The site on this Bacteroidota HTH cro/C1-type domain-containing protein poses a problem of mixed chemistry. Methionine, leucine, proline and aromatic side chains lie among acids and lysines, so a binder has to cover greasy surface without stranding the charges beside it. All structures and outcomes here are computed predictions, and real binding may differ.

Target sequence: MNWKVLKTEEDYNSASIRMMEIFHAEPNTPEGDELDLLIVLVKDYDEKHYHLPELDALDVIKYKMKERGMKAKDLEPIIGSKGHVSAILSGKREITLKMAQKLKDYFSIPAEVFLHSA

Starting binder, a 94-residue minibinder: GADEIIRIVEEGDPEKVKEIVIGLNLLYYRVKNAPDDPDPDLDELRYIKDELEKIHKKLGPDKNPEIWRIIGKINIILHDIIELLEERQKARNQ

In silico complex, binder last:
């Protein structure tokens, strides 16, 4: 195994292709170890370069709203004023700990979502 | 279902495909954190993973690189869910 931190799009594409080639590898085999490494490397590159969807609290909240057919005004009983809701949904204002707890309980969002919010 | 997810990916609407990623990440944490909830259909997840693997290989990184990368991400999430479910089944069979 000669895989290193992926630095170029070509490196990423090669790693992704190989990952899919061995995607059925059994755990605790040489190919399974290679697969585990490739998954880590591909995830690392994705996070740094492509901004693919991840468990960001705001994205999850918007997803849950769409799933339920909710509009911004429907968050007012949970968050507060129209201005506060607008600022939260636009990303201009951070979600407070109290607000996060209310939204987590309302939407049944995994706690892990709020650990990754920066 | 499964066929809907595959259809959405084949259509290549970036917004709908990104929603699939979010939904599958939420499923991962539900499986991990709520073992008493009904498990998702393991064979259905394997079917989706296999079909998306074929689409990923056929598409390649050049024609639609954004969708190609998201398909890879979906399959990584599916892999993680399937591993949790398989480990759970092995524990029950001991």
């Amino acid at each position: 195994m000669n895989w290193k931190v992926l630095k170029t799009e070509e490196d990423y594409n090669s790693a992704s292709i190989r990952m899919m080639e061995i995607f059925h590898a059994e755990p605790n085999t040489p190919e399974g170890d290679e697969l585990d490494l490739l998954i880590v490397l591909v995830k690392d590159y994705d996070e740094k370069h492509y901004h693919l969807p991840e468990l960001d609290a705001l994205d999850v909240i918007k997803y849950k709203m769409k799933e339920r057919g909710m509009k911004a005004k429907d968050l007012e009983p949970i968050i507060g004023s129209k201005g506060h809701v607008s600022a939260i949904l636009s990303g201009k204002r951070e979600i407070t700990l109290k607000m996060a707890q209310k939204l987590k309980d309302y939407f049944s969002i995994p706690a892990e979502v709020f650990l990754h919010s920066a | 279902g499964a066929d809907e997810i595959i259809r959405i990916v084949e259509e290549g609407d970036p917004e709908k495909v990104k929603e699939i990623v979010i939904g599958l990440n939420l499923l991962y944490y539900r499986v991990k954190n709520a073992p008493d909830d009904p498990d998702p259909d393991l064979d259905e997840l394997r079917y989706i993973k296999d079909e998306l693997e074929k689409i990923h290989k056929k598409l390649g990184p050049d024609k639609n690189p954004e969708i190609w990368r998201i398909i890879g991400k979906i399959n990584i999430i599916l892999h993680d869910i399937i591993e949790l479910l398989e480990e759970r089944q092995k524990a029950r069979n001991q």

The binder's second helix lies along the target's Pro53, Leu55 and Tyr63, while its third and fourth helices meet the region around Met20 and Phe23. Each candidate edits the best design so far and is compared with it.

The first candidate changes glutamate 4 to tyrosine and asparagine 25 to glutamine. Put simply, the pair is predicted to make the binder stick more tightly, and both edits are kept. Position 4 stays clear of the target. Gln25 still rests against the target's Leu55 and, being a carbon longer, now hydrogen-bonds to its backbone. That bond is a plausible cause, though neither edit is tested alone.

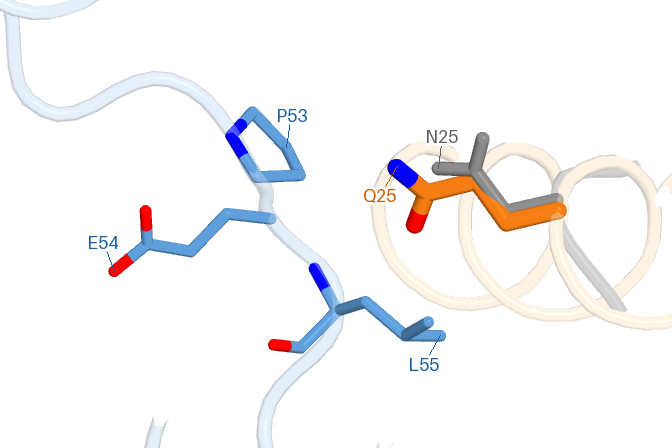
Asparagine 25 to glutamine beside target Pro53, Glu54 and Leu55, with the old side chain gray, the new one orange and target residues blue. Dashes in these pictures mark polar contacts in a single prediction; a bond that most other predictions lack is treated as absent in the text.

Under tryptophan 68 to tyrosine and asparagine 75 to leucine, the modelled interface becomes weaker, so both are dropped. Trp68 covers the target's Asn13, Ser16 and Ile17, whereas the smaller tyrosine only grazes the latter two. Leu75 meets target Met20 and Phe23 as asparagine does. Lost ring coverage may be responsible, but hydrogen bonds to target Phe23 and His24 also disappear elsewhere.

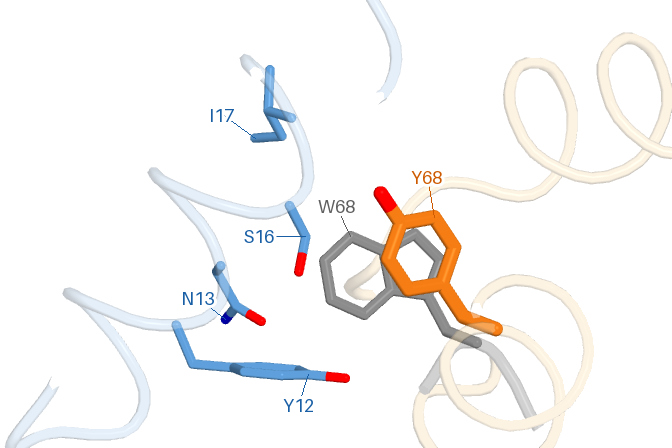
Tryptophan 68 to tyrosine near target Tyr12, Asn13, Ser16 and Ile17.

The binder with lysine 49 to phenylalanine is expected to bind more avidly, and it becomes the best design so far. Lys49 lies against the target's Phe23 and hydrogen-bonds to its backbone. Phenylalanine gives up that bond but keeps the side-chain contact, which suggests that an aromatic neighbor suits this patch better than a charged one.

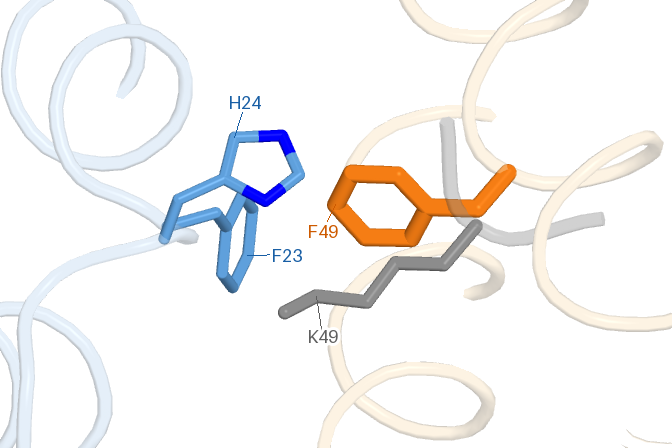
Lysine 49 to phenylalanine beside target Phe23 and His24.

The next candidate combines glycine 1 to serine, isoleucine 5 to leucine, arginine 30 to glutamate and glutamate 83 to arginine. Relative to the best design so far, it is predicted to bind better, and all four edits carry forward. Positions 1 and 5 make no lasting target contact. Glu30 forms a salt bridge with the target's Lys64, where arginine had no partner. Position 83 goes from brushing target Pro27 to pairing with Asp36. Both charge reversals complement the target, but their shares of the gain are unknown.

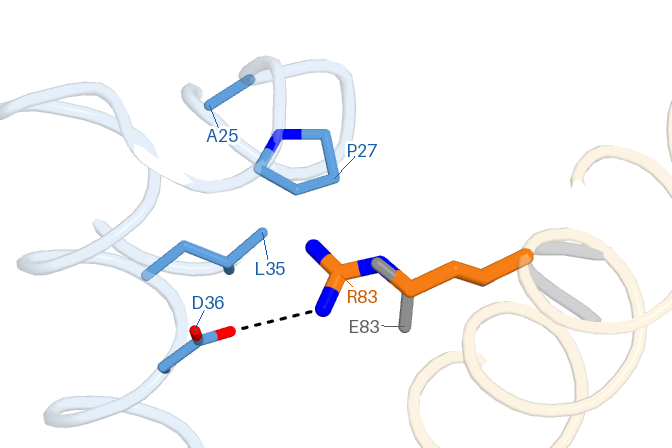
Glutamate 83 to arginine near target Pro27, Leu35 and Asp36.

On this prediction, histidine 56 to phenylalanine would leave binding about the same, and it is not adopted. Both rings lie against the target's Met20. Phenylalanine also reaches Ser16, with no evident benefit.

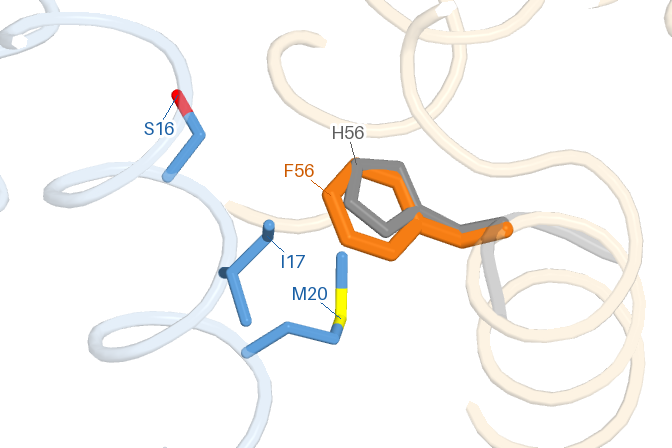
Histidine 56 to phenylalanine near target Ser16, Ile17 and Met20.

Isoleucine 74 to threonine is predicted to make the binder stick less tightly and is set aside. Neither residue holds a target contact, so the interface does not explain the result. A small polar side chain may support the binder's fourth helix less well.

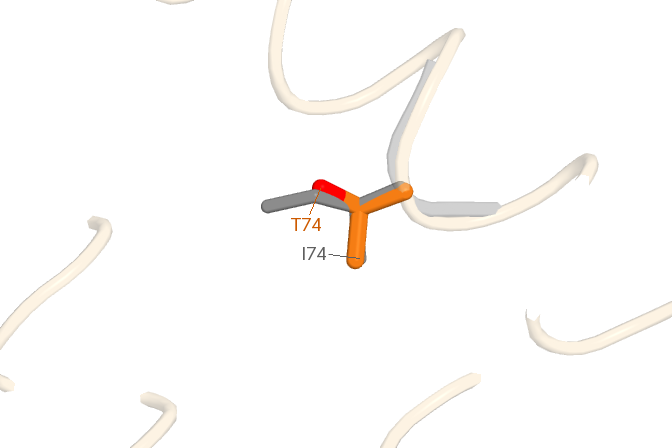
Isoleucine 74 to threonine, with no target residue close enough to draw.

Under tyrosine 29 to histidine, histidine 56 to phenylalanine, asparagine 75 to leucine and isoleucine 76 to arginine, the computed interface weakens, and none is kept. His29 retains the target's Leu55 and Pro110 but loses Glu112. Positions 56 and 75 keep their partners. Arg76 gains a salt bridge to target Asp46, yet it puts a charge among Met19, Ile39 and Val42. The shorter ring or that misplaced charge could account for the loss.

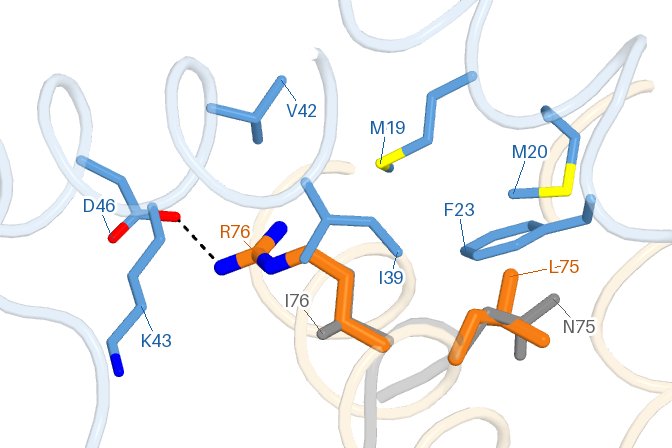
Isoleucine 76 to arginine and asparagine 75 to leucine near target Met19, Met20, Phe23, Val42 and Asp46.

The binder with glycine 23 to leucine, tyrosine 29 to asparagine, proline 61 to serine and arginine 69 to isoleucine is expected to bind far less avidly and is discarded. Leu23 loses glycine's faint contact with target Tyr63. Asn29 only skims target Leu55 and Val113, leaving Pro110 and Glu112. Ser61 loosens on target Asn13, and Ile69 keeps Tyr12 and Tyr50 but gives up Leu52. Salt bridges to target Asp59 and Lys66 vanish too, so the damage cannot be assigned to one edit.

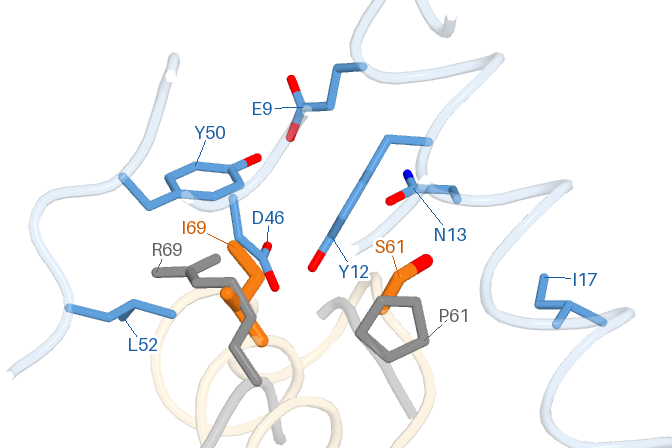
Arginine 69 to isoleucine and proline 61 to serine near target Tyr12, Asn13, Tyr50 and Leu52.

Relative to the best design so far, glutamate 53 to methionine with proline 61 to tyrosine is predicted to bind worse, and the pair is dropped. Position 53 shifts from the target's Met20 to Phe23 and His24. Tyr61 keeps target Asn13 and adds a hydrogen bond to Glu9. These contacts do not explain the loss, although removing proline may relax the binder's loop.

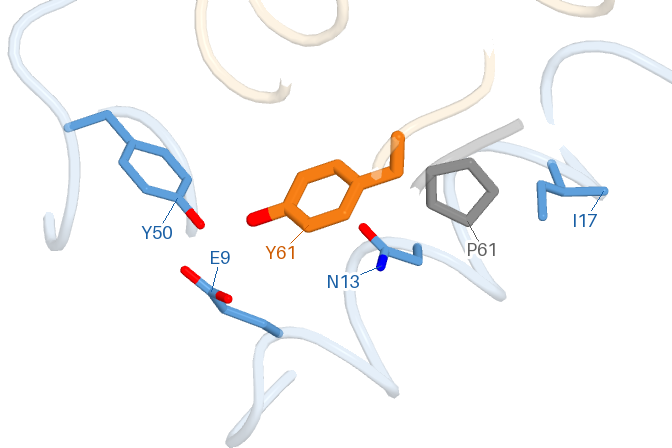
Proline 61 to tyrosine near target Glu9, Asn13 and Ile17.

On this prediction, arginine 83 to tyrosine would make little difference to binding, so arginine stays. The salt bridge with the target's Asp36 gives way to a ring contact with Pro27. The bridge therefore seems replaceable.

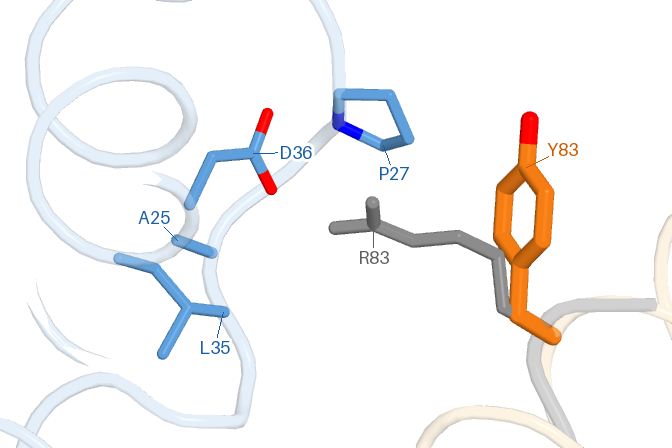
Arginine 83 to tyrosine near target Pro27 and Asp36.

Put simply, glutamate 53 to methionine alone is predicted to leave the binder sticking much as before, and it is not kept. Either side chain rests on the target's Met20. This points to tyrosine 61, alone or in combination, as the trouble in the earlier pair.

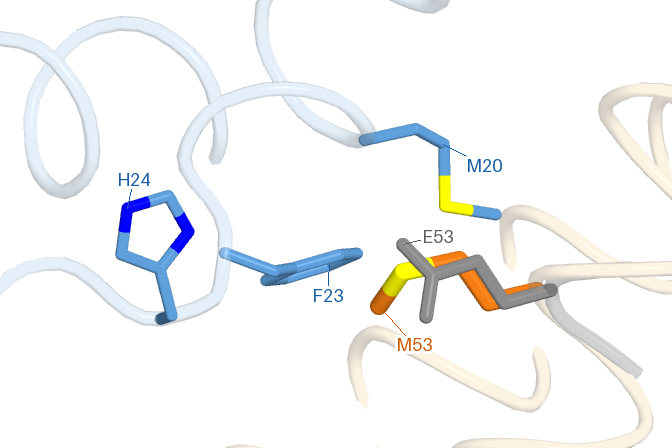
Glutamate 53 to methionine near target Met20, Phe23 and His24.

Under tyrosine 29 to methionine and isoleucine 70 to leucine, the modelled interface is weaker, and neither edit survives. Met29 meets the same target residues as tyrosine: Leu55, Pro110 and Glu112. Leu70 settles against target Leu52 and Pro53, where isoleucine only brushes Leu52. However, the binder's Leu26 leaves target Pro110 and its Lys18 leaves Asp59. A flexible chain at 29 may seat this helix less well than a broad ring, though the edits are not separated.

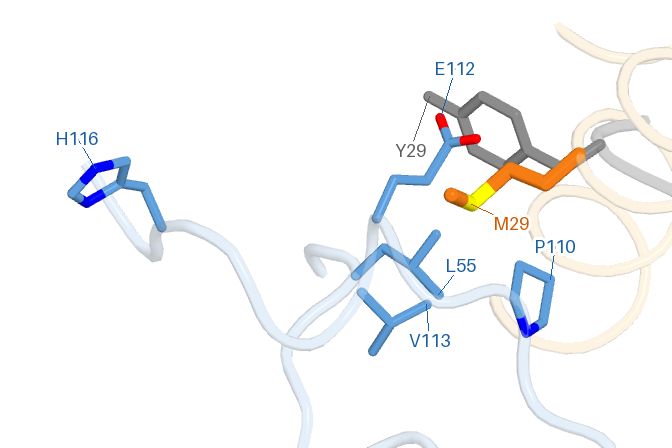
Tyrosine 29 to methionine near target Leu55, Pro110 and Glu112.

The binder with valine 21 to alanine is expected to bind less avidly, so valine remains. Alanine no longer reaches the target's Pro53, and the binder's Lys18 and Ile22 both lose target Asp59. Valine's bulk apparently helps position this stretch of helix.

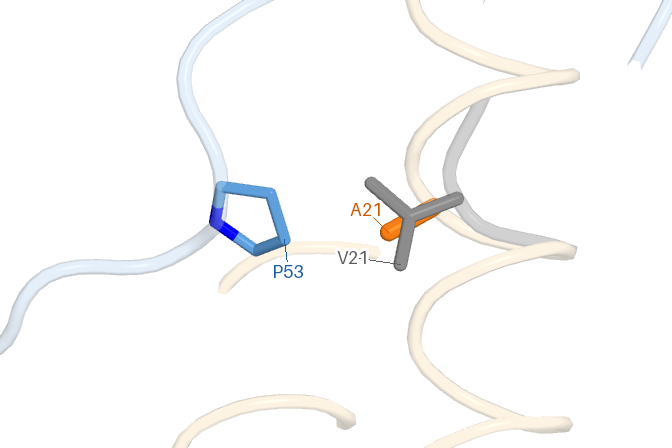
Valine 21 to alanine beside target Pro53.

Relative to the best design so far, valine 21 to isoleucine with arginine 83 to histidine is predicted to bind about the same, and the pair is not adopted. Ile21 preserves the contact with target Pro53, consistent with a need for nonpolar bulk. His83 loses target Asp36 and only skims Pro27, again suggesting that this salt bridge is optional.

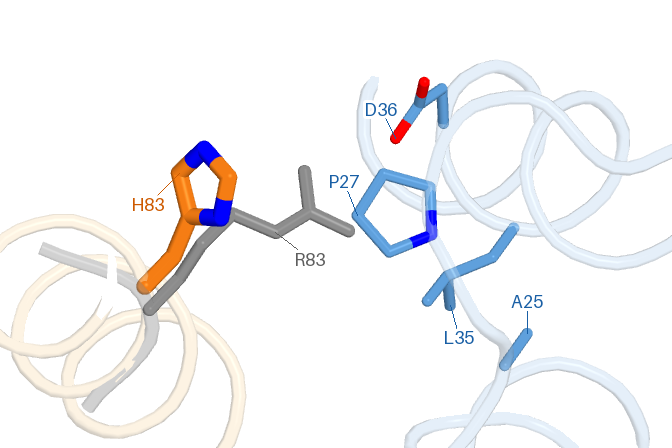
Arginine 83 to histidine near target Pro27 and Asp36.

On this prediction, arginine 92 to glutamate would leave binding essentially unchanged, and arginine is retained. The position lies near the binder's C-terminus, where neither charge finds a target partner.

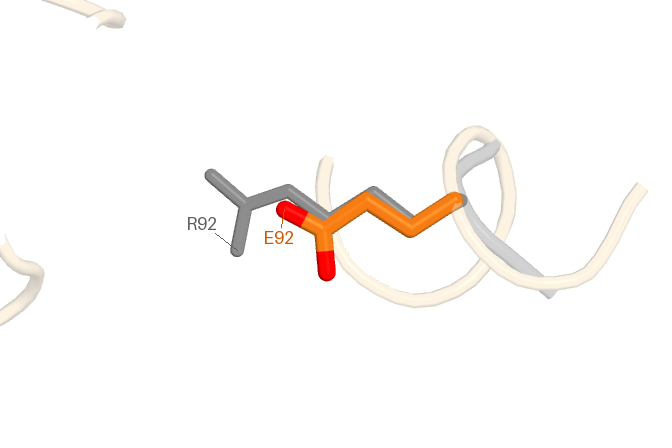
Arginine 92 to glutamate, with no target residue close enough to draw.

Together, lysine 18 to leucine, glutamine 25 to leucine, arginine 69 to asparagine and isoleucine 70 to valine are predicted to make the binder stick far less tightly, and all are dropped. The leucines keep the target's Pro53 and Leu55 but cannot form the salt bridge to Asp59 or the hydrogen bond to Leu55's backbone. Asn69 retains target Tyr50 and loses Tyr12 and Leu52, while Val70 sits closer against Leu52. The lost polar links and shorter reach at 69 may all contribute.

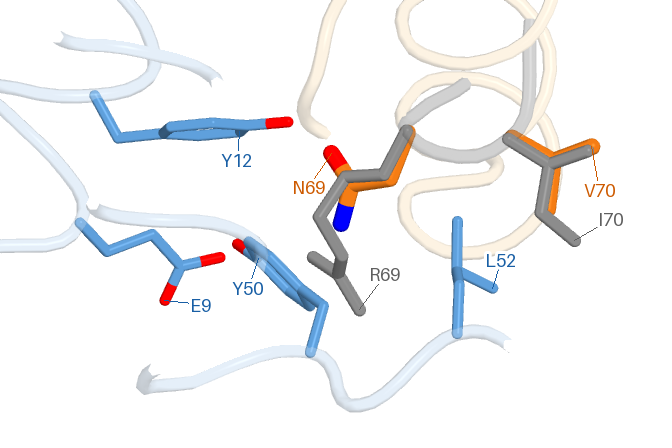
Arginine 69 to asparagine and isoleucine 70 to valine near target Tyr12, Tyr50 and Leu52.

The best design overall is the fourth candidate, which carries Ser1, Tyr4, Leu5, Gln25, Glu30, Phe49 and Arg83. It is predicted to bind far better than the start, with a confidently modelled interface.

Final sequence: SADYLIRIVEEGDPEKVKEIVIGLQLLYYEVKNAPDDPDPDLDELRYIFDELEKIHKKLGPDKNPEIWRIIGKINIILHDIIRLLEERQKARNQ

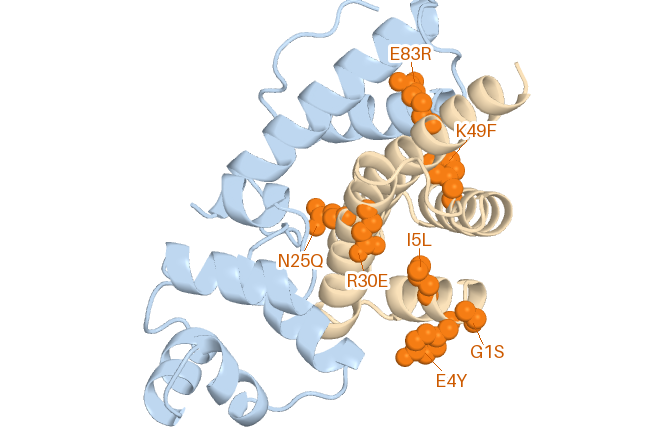
The final complex, with the target pale blue, the binder pale orange and side chains that differ from the start as orange spheres.

The predictions favor a binder that covers this target's nonpolar patches and pairs with the polar groups beside them. The clearest evidence, from single edits, supports phenylalanine at binder position 49 against target Phe23, enough bulk at 21 to reach Pro53, and isoleucine at 74, away from the interface. Combined edits suggest keeping large rings at 29 and 68, proline at 61, a nonpolar residue at 76, and a long arginine at 69 across target Tyr12, Tyr50 and Leu52. The favored polar pairings are binder Lys18 with target Asp59, Gln25 with the Leu55 backbone, and Glu30 with Lys64.

Binder positions 53, 56, 83 and 92 tolerate the alternatives tried. The predictions argue against shrinking the side chains that cover the target, replacing its polar partners with leucine, or assuming that a new salt bridge or hydrogen bond will improve the whole interface.